User: The target is the sn-glycerol-3-phosphate transporter from Gammaproteobacteria.

Target sequence: MKRSPRCYQPWLVLLLAMPFLPGSVSAELFQKGDKVHLQLGGYVHYRSSNDYEGPPLLGNIELNKKSNWLYGLSLFNNSYGDFSQYIYIGKKWELPQIYQPLQVKLTGGLLHGYTGRWKDKLAFNHNGFAPAIIPSIGLKKGRWATDLILLGDSGLLFTIGYDVIE

Starting nanobody, numbered sequentially: QVQLQESGGGLVQAGGSLRLSCAASGSTSSIDTMGWYRQAPGKEREFVAAITSAGITIYADSVKGRFTISRDNAKNTVYLQMNSLKPEDTAVYYCAVKYPGSISELYWGQGTQVTVSS

In silico complex, binder last:
């Protein structure tokens, strides 16, 4: 078995490197009450396609401001096997009046990585960049969260996340 | 169901300008991104420009610096100001919109012809 392909996902290296940013950048990004939330997840299509390379796997880092504004970066293999990224801002709403751990998020940003013959699989895609607004619903208890990310009629993304810095 | 009505196409001399408009009606309350594609005879439909509800713009390289997209969220209308037009810009221009959550599905207008003569 080969050692290198799975060790392996270069986007995991990018996620692991973010806590080592210079202290002055960290001080401007982190303020008291902010949280850094890491997520891992996978995407399930509603429909099969001969072009799909299997379920995409996703890693995500998200700065949660105490104001419930979100700043994040997702790194993933898309459904066609290409490395892709989503950089975003967003807002979180906690809904304890419905169910105590319930939260919803709405993010907006740019997806990248649908290039070449796959460029037409995203709306408004140009040079591999496509704009997106992405809603999710989730449950947060303590530092742990699970989220269901809604990708329209294409599928669902399920994540498990943890606040690694409070 | 959203309905899209394009207007502003026509015949113009090279170097001239046109302004396209697209008004959305019906299911307009959550439109994410509005934009334009174009299709020249015998060619595939190609991306031109898009603008999000937050005002972020994306342009095809072939039109950057010459075309300006804008939108009026209150009227659910997108505009494409096309300056310094070239014969290569001749195409049917289609308005397109998408909703939040959708990453691939577009709703299309009927198209408006733009013809740039040399």
């Amino acid at each position: 078995m080969k050692r290198s392909p799975r060790c392996y996902q270069p986007w995991l290296v990018l996620l692991l490197a973010m806590p080592f940013l210079p202290g002055s950048v960290s001080a401007e990004l982190f303020q008291k009450g902010d949280k850094v939330h890491l997520q891992l997840g996978g995407y399930v299509h509603y429909r099969s396609s001969n072009d799909y390379e299997g379920p995409p796997l996703l890693g995500n880092i998200e700065l949660n401001k105490k104001s419930n504004w979100l700043y994040g970066l997702s790194l993933f293999n898309n459904s066609y096997g290409d490395f892709s990224q989503y950089i975003y801002i967003g807002k979180k709403w906690e809904l304890p009046q419905i169910y105590q751990p319930l939260q919803v998020k709405l993010t907006g940003g740019l997806l990248h990585g649908y290039t070449g013959r796959w460029k037409d699989k995203l709306a408004f895609n140009h040079n591999g960049f496509a704009p997106a607004i992405i809603p999710s619903i989730g449950l947060k208890k303590g530092r742990w969260a699970t989220d269901l990310i809604l990708l329209g009629d294409s599928g669902l993304l399920f994540t498990i996340g943890y606040d690694v810095i409070e | 169901q959203v309905q899209l009505q394009e207007s502003g196409g026509g015949l113009v001399q090279a170097g001239g300008s046109l302004r396209l408009s697209c008004a959305a009606s019906g299911s307009t309350s959550s439109i994410d991104t509005m934009g334009w594609y174009r299709q020249a005879p015998g060619k595939e439909r190609e991306f031109v420009a898009a603008i999000t509800s937050a005002g972020i713009t994306i342009y095809a390289d072939s039109v950057k610096g010459r075309f300006t997209i804008s939108r009026d969220n209150a009227k659910n209308t997108v505009y494409l100001q096309m300056n310094s037009l070239k014969p290569e810009d001749t195409a049917v221009y289609y308005c397109a919109v998408k909703y939040p959550g959708s990453i691939s599905e577009l709703y299309w207008g009927q198209g408006t012809q733009v013809t740039v003569s040399s």

Reply: All structures and binding effects here are computed, not measured.

User: The first step edits the binder with D32→E and I103→A. D32, in CDR1, hydrogen-bonds to the backbone of target I133; I103, in CDR3, rests on target L111 and L122. Do you estimate that binding strengthens, weakens or holds?

Reply: It weakens, by this estimate, and no reliable pose emerges. Alanine may give up hydrophobic contact, or glutamate may overshoot the hydrogen bond. The starting design remains the reference.

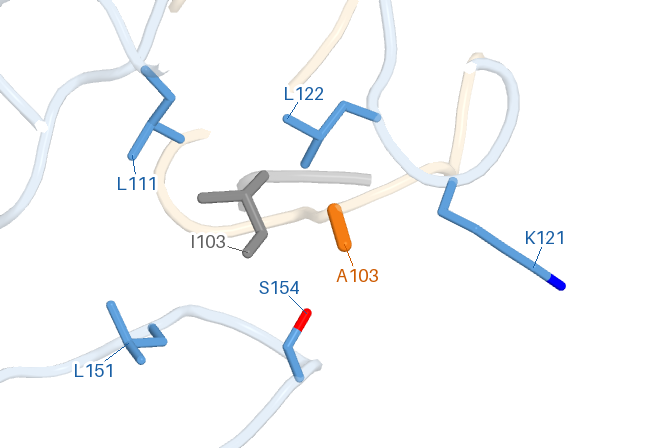
I103→A near target L111 and L122, with the old side chain gray, the new one orange and the target blue. These views use one predicted model apiece and draw its polar contacts as dashes; a bond that most other predictions lack is treated as absent in the text.

User: Y59 in CDR2 and G101 in CDR3 form backbone hydrogen bonds, the first to target H126, the second to I133 and G152. Would Y59→W with G101→E tighten or loosen the grip?

Reply: Loosen it greatly, the prediction says, with no dependable placement. Glycine may be what lets the two backbones approach so closely.

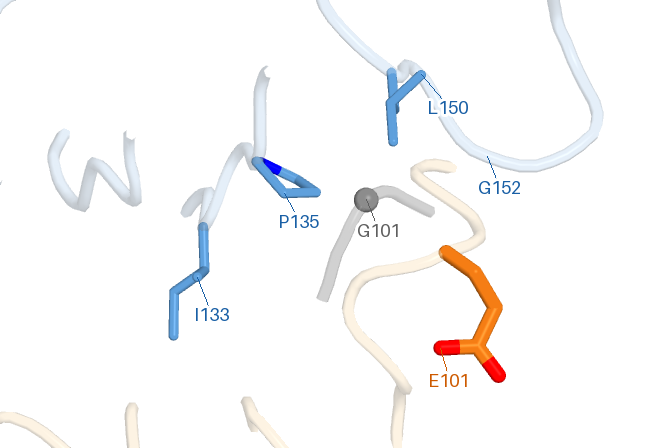
G101→E beside target I133, P135 and G152.

User: In CDR3, A96 touches target F124, while K98 lies against A123 and F124 and hydrogen-bonds to P131's backbone. Summarise the consequence of A96→I with K98→L.

Reply: Sharply reduced predicted binding, and an unresolved pose. Isoleucine could crowd F124, and leucine cannot supply lysine's hydrogen bond.

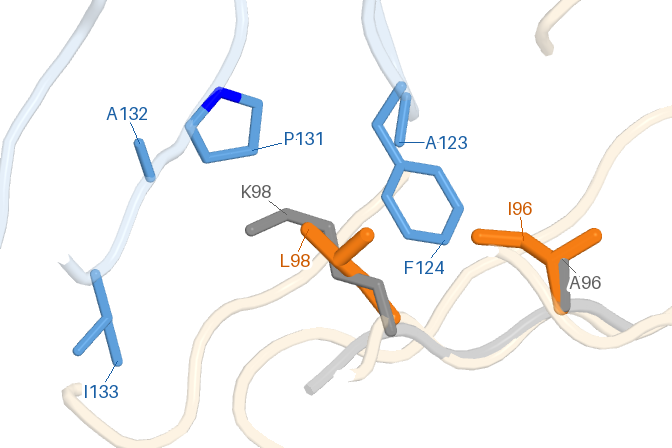
A96→I and K98→L, overlaid on the earlier pose, near target F124 and P131.

User: What happens to affinity with G101→E and L106→I? G101 pairs with the target backbone, and binder L106 sits against target A123 and F124.

Reply: Predicted affinity falls steeply, and the pose is uncertain. Both variants with E101 fare badly, which casts suspicion on it, though neither isolates it.

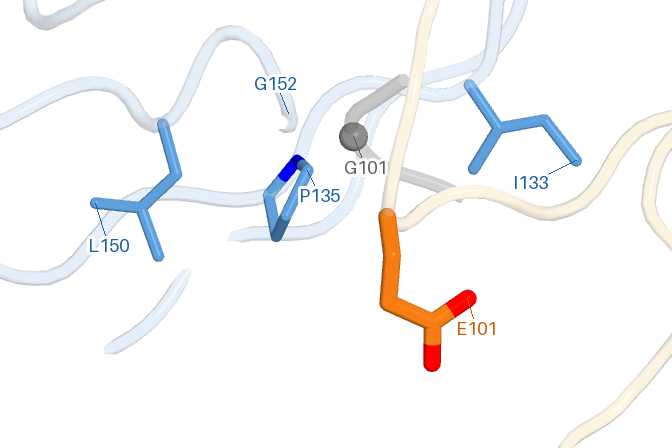
G101→E near target I133, L150 and G152.

User: A96 and L106 both contact target F124. What is your estimate for A96→M with L106→D?

Reply: Much weaker binding, without a trustworthy pose. Aspartate would put a charge against an aromatic ring, and methionine may not fit.

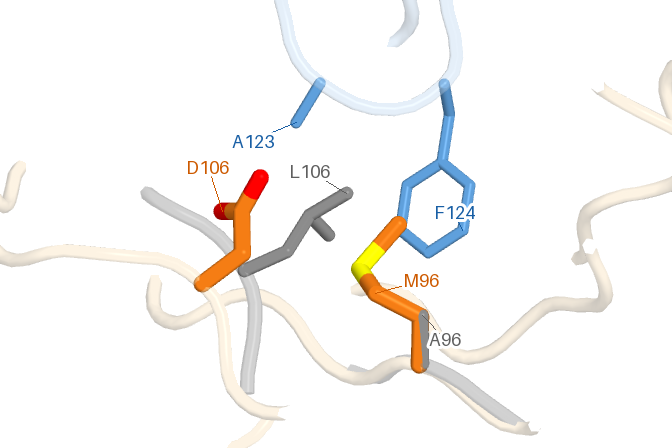
A96→M and L106→D, overlaid on the earlier pose, by target A123 and F124.

User: Would Y59→H with S104→Y tighten or loosen the grip? Y59 has its backbone bond to target H126; S104, in CDR3, only grazes target K121 to A123 and S154.

Reply: Tighten it, in the prediction, making this the new reference. Y104 hydrogen-bonds to target S79 and Y114 and nestles against both, plus Y80, K121 and L122. That broad contact plausibly outweighs the hydrogen bonds lost from binder 59 to H126, K98 to P131 and G101 to G152.

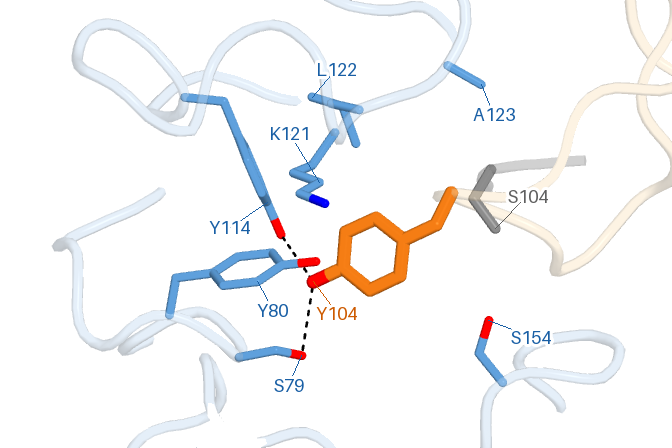
S104→Y among target S79, Y80, Y114 and K121.

User: T33, in CDR1, touches target F124, and Y104 bonds to S79 and Y114. Summarise the effect of T33→V with Y104→W.

Reply: Greatly reduced binding is predicted, with no settled pose. Each edit removes a hydroxyl, and tryptophan may fit tyrosine's site poorly.

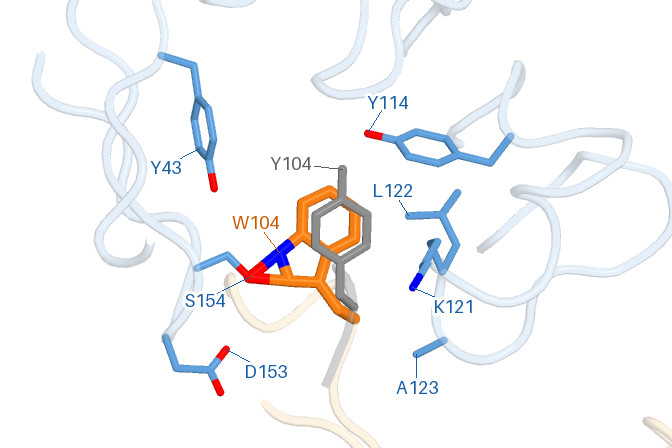
Y104→W near target Y114, K121 and L122.

User: What happens to affinity with I58→V and G101→L? I58, in CDR2, contacts target H126 and P131; G101 bonds to I133's backbone.

Reply: Computed affinity plunges, and the binder cannot be placed reliably. Leucine fares badly like glutamate, hinting that 101 lacks room for a side chain, though valine may also cost contact.

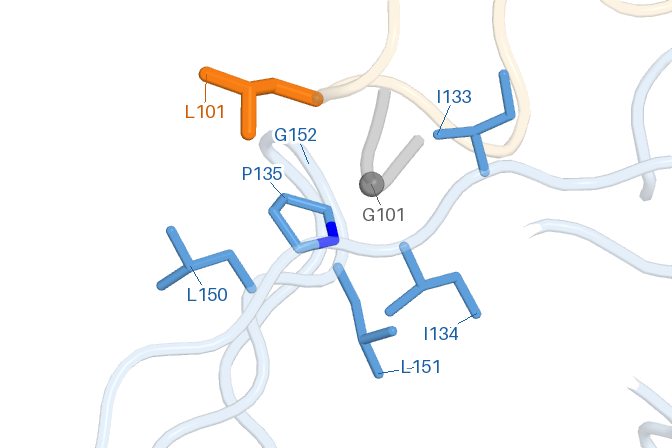
G101→L beside target I133, P135 and G152.

User: Y104 fills the site by target Y114, and L106 covers A123 and F124. How do you expect Y104→D with L106→K to affect binding?

Reply: It weakens markedly, by this estimate. D104 makes only a hydrogen bond to target S154, and K106 keeps A123 but loses F124. Charged groups seem poor substitutes for this aromatic and nonpolar packing.

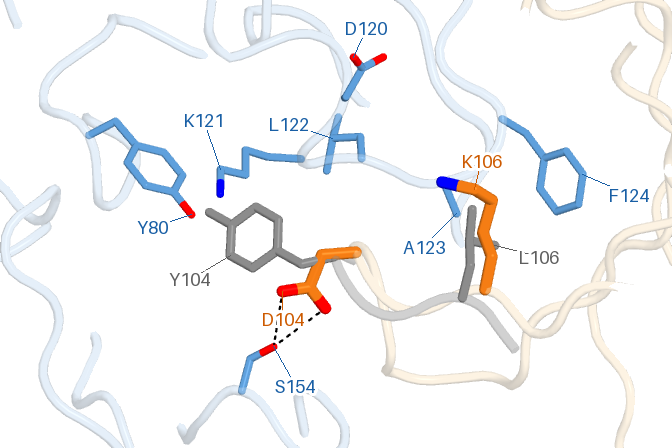
Y104→D and L106→K near target A123, F124 and S154.

User: K98 and L106 both lean on target A123 and F124. Would K98→W with L106→S tighten or loosen the grip?

Reply: Loosen it severely, as modelled, leaving no credible pose. Tryptophan may be too bulky and serine too small for that surface.

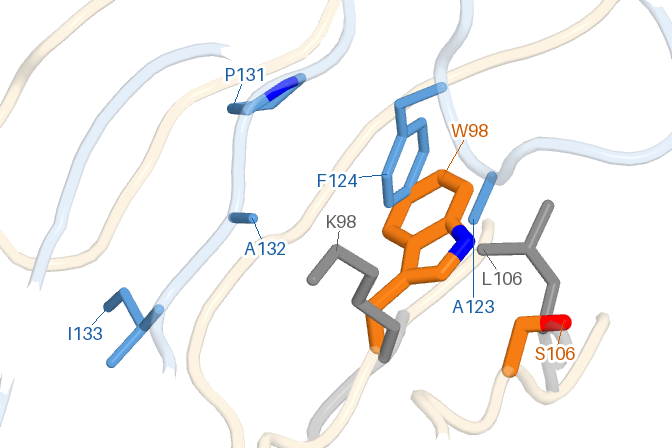
K98→W and L106→S, overlaid on the earlier pose, near target A123 and F124.

User: P100, in CDR3, touches target I133, and L106 touches A123 and F124. Summarise the result of P100→I with L106→M.

Reply: Enhanced predicted binding, so both edits enter the reference. I100 reaches target P135 as well as I133, M106 keeps leucine's contacts, and binder G101 regains its backbone bond to G152. Wider hydrophobic contact and a freer backbone could both contribute.

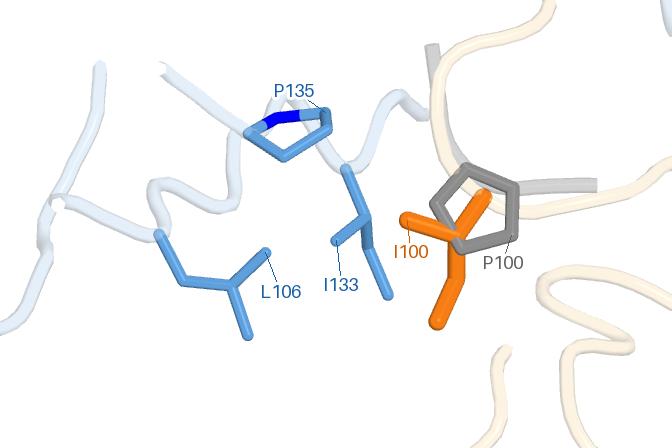
P100→I against target I133 and P135.

User: What happens to affinity with T33→Y and H59→K? T33 meets target F124, while H59 just brushes H126.

Reply: Predicted affinity drops heavily. Y33 spreads over target F124, P131 and I133, while K59 finds no stable partner. New polar links form, including binder E44 to target K119, but binder D32 loses its hydrogen bond, T52 leaves P131 and I58 leaves H126. The large ring may displace its neighbours.

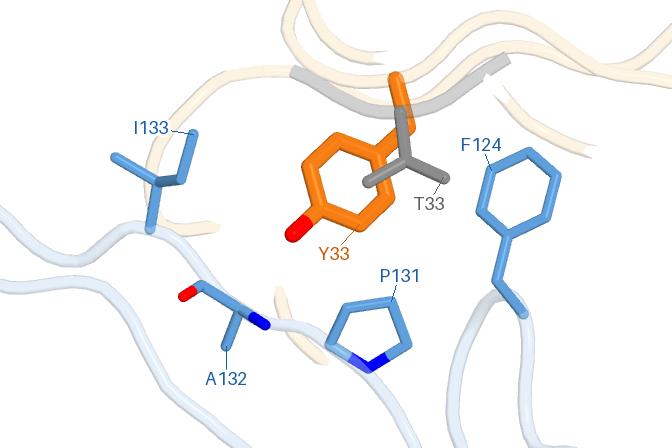
T33→Y near target F124, P131 and I133.

User: G35 in CDR1 and S53 in CDR2 scarcely reach target F124 and I133, respectively. Your estimate for G35→Y with S53→N?

Reply: Far weaker binding, with the pose undetermined. The space above glycine may be where F124 needs to sit.

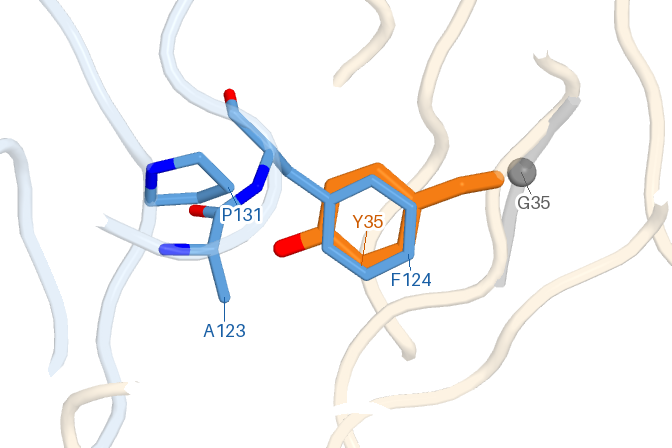
G35→Y, overlaid on the earlier pose, near target F124.

User: H59 skims target H126, and Y104 bonds to S79 and Y114. Would H59→T with Y104→V tighten or loosen the grip?

Reply: Loosen it, by prediction. T59 hardly touches H126 either, while V104 merely grazes target K121, A123 and S154. Losing tyrosine's reach is the likelier cause.

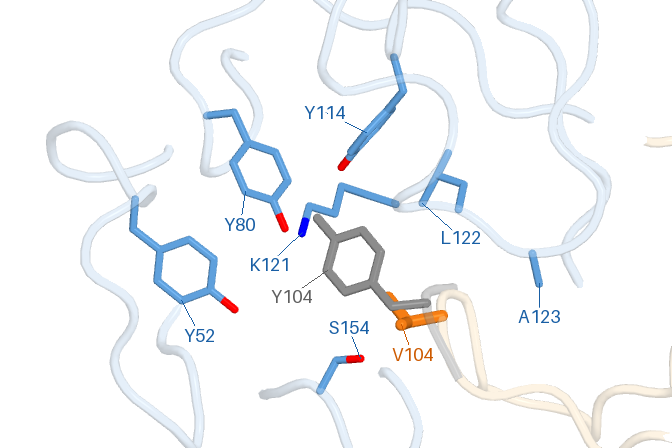
Y104→V near target Y114, K121 and S154.

User: D32 bonds to target I133's backbone, and K98 flanks A123 and F124. Summarise the effect of D32→F with K98→I.

Reply: Strongly reduced predicted binding, and no convincing pose. Phenylalanine cannot make that bond, and branched isoleucine may fit worse than flexible lysine.

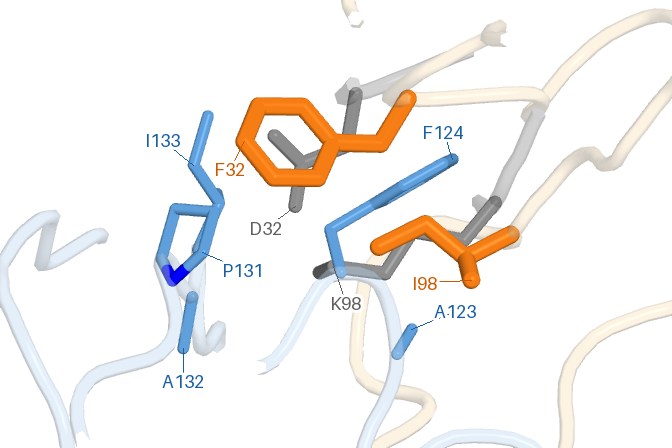
D32→F and K98→I near target F124 and I133.

User: What happens to affinity with I56→S and E105→R? I56, in CDR2, has no lasting target contact; E105, in CDR3, lies against target D153.

Reply: Predicted affinity rises, and this becomes the reference. R105 forms a salt bridge with D153, S56 stays clear of the target, and binder I58 slips off H126. Turning repulsion into attraction probably explains the gain, though the edits come together.

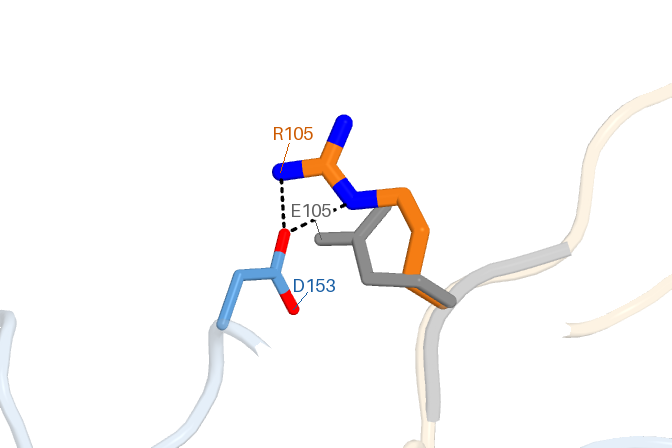
E105→R next to target D153.

User: I103 contacts target L111 and pairs with A123's backbone; Y104 bonds to S79 and Y114. Your estimate for I103→F with Y104→W?

Reply: Binding weakens greatly, by this estimate. F103 adds target L122, A132, I134 and L151. W104 keeps a bond to Y114 and gains Y43 and S154 but loses S79 and Y80, and binder T52 leaves P131. Those losses may matter, but the contacts hardly explain so large a drop.

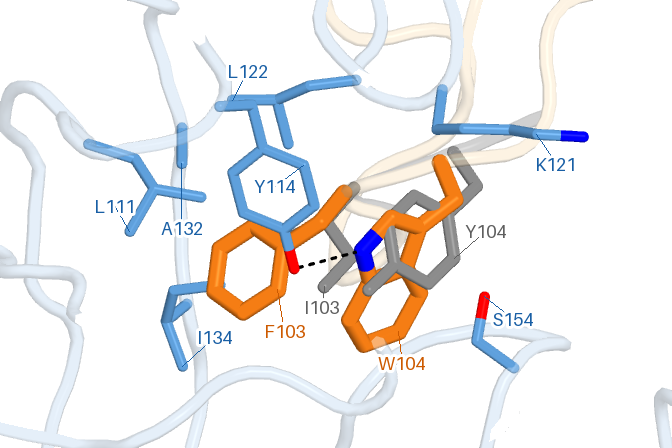
I103→F and Y104→W among target L111, Y114 and I134.

User: M34, in CDR1, is at the fringe of target F124, and Y104 occupies the Y114 site. Would M34→L with Y104→S tighten or loosen the grip?

Reply: Loosen it, the prediction suggests. L34 remains marginal, and S104 only hydrogen-bonds to target S154. Binder F47 regains F124 and K98 its bond to P131, apparently too little to replace the ring.

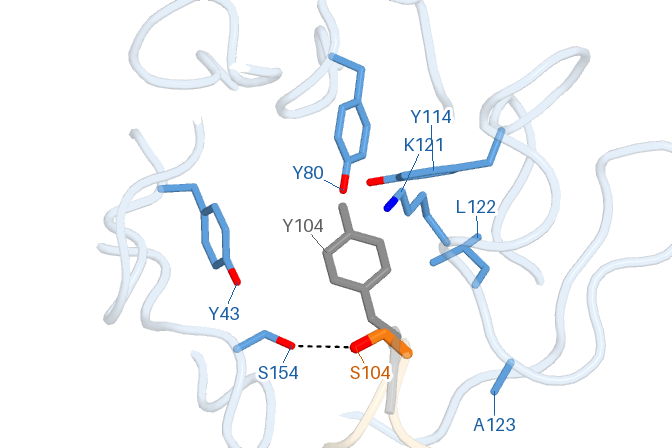
Y104→S near target Y80, Y114 and S154.

User: Which design is best overall?

Reply: The reference carrying I56→S, Y59→H, P100→I, S104→Y, E105→R and L106→M. It is predicted to bind far better than the start, with a confidently modelled interface.

Final sequence: QVQLQESGGGLVQAGGSLRLSCAASGSTSSIDTMGWYRQAPGKEREFVAAITSAGSTIHADSVKGRFTISRDNAKNTVYLQMNSLKPEDTAVYYCAVKYIGSIYRMYWGQGTQVTVSS

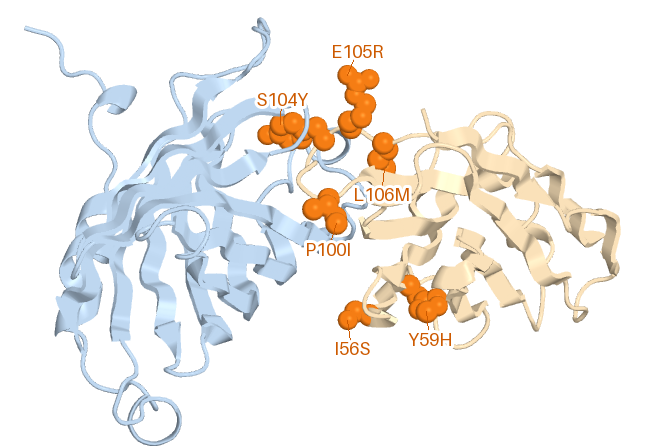
The final complex, target pale blue and binder pale orange, with changed side chains as orange spheres.

User: What does this target want from a binder?

Reply: The predictions favor a snug pocket for target F124, lined by binder T33, Y37, A50, A96, K98 and leucine or methionine at 106. They favor binder D32 and G101 hydrogen-bonding to target I133's backbone, I103 pairing with A123, and isoleucine at 100 covering I133 and P135. Tyrosine at 104 suits target S79, Y80 and Y114, and arginine at 105 complements D153.

They disfavor replacing G101 or Y104, adding bulk around F124, and putting charged or small polar residues at 106. Since every edit comes paired, these preferences for single positions remain inferences.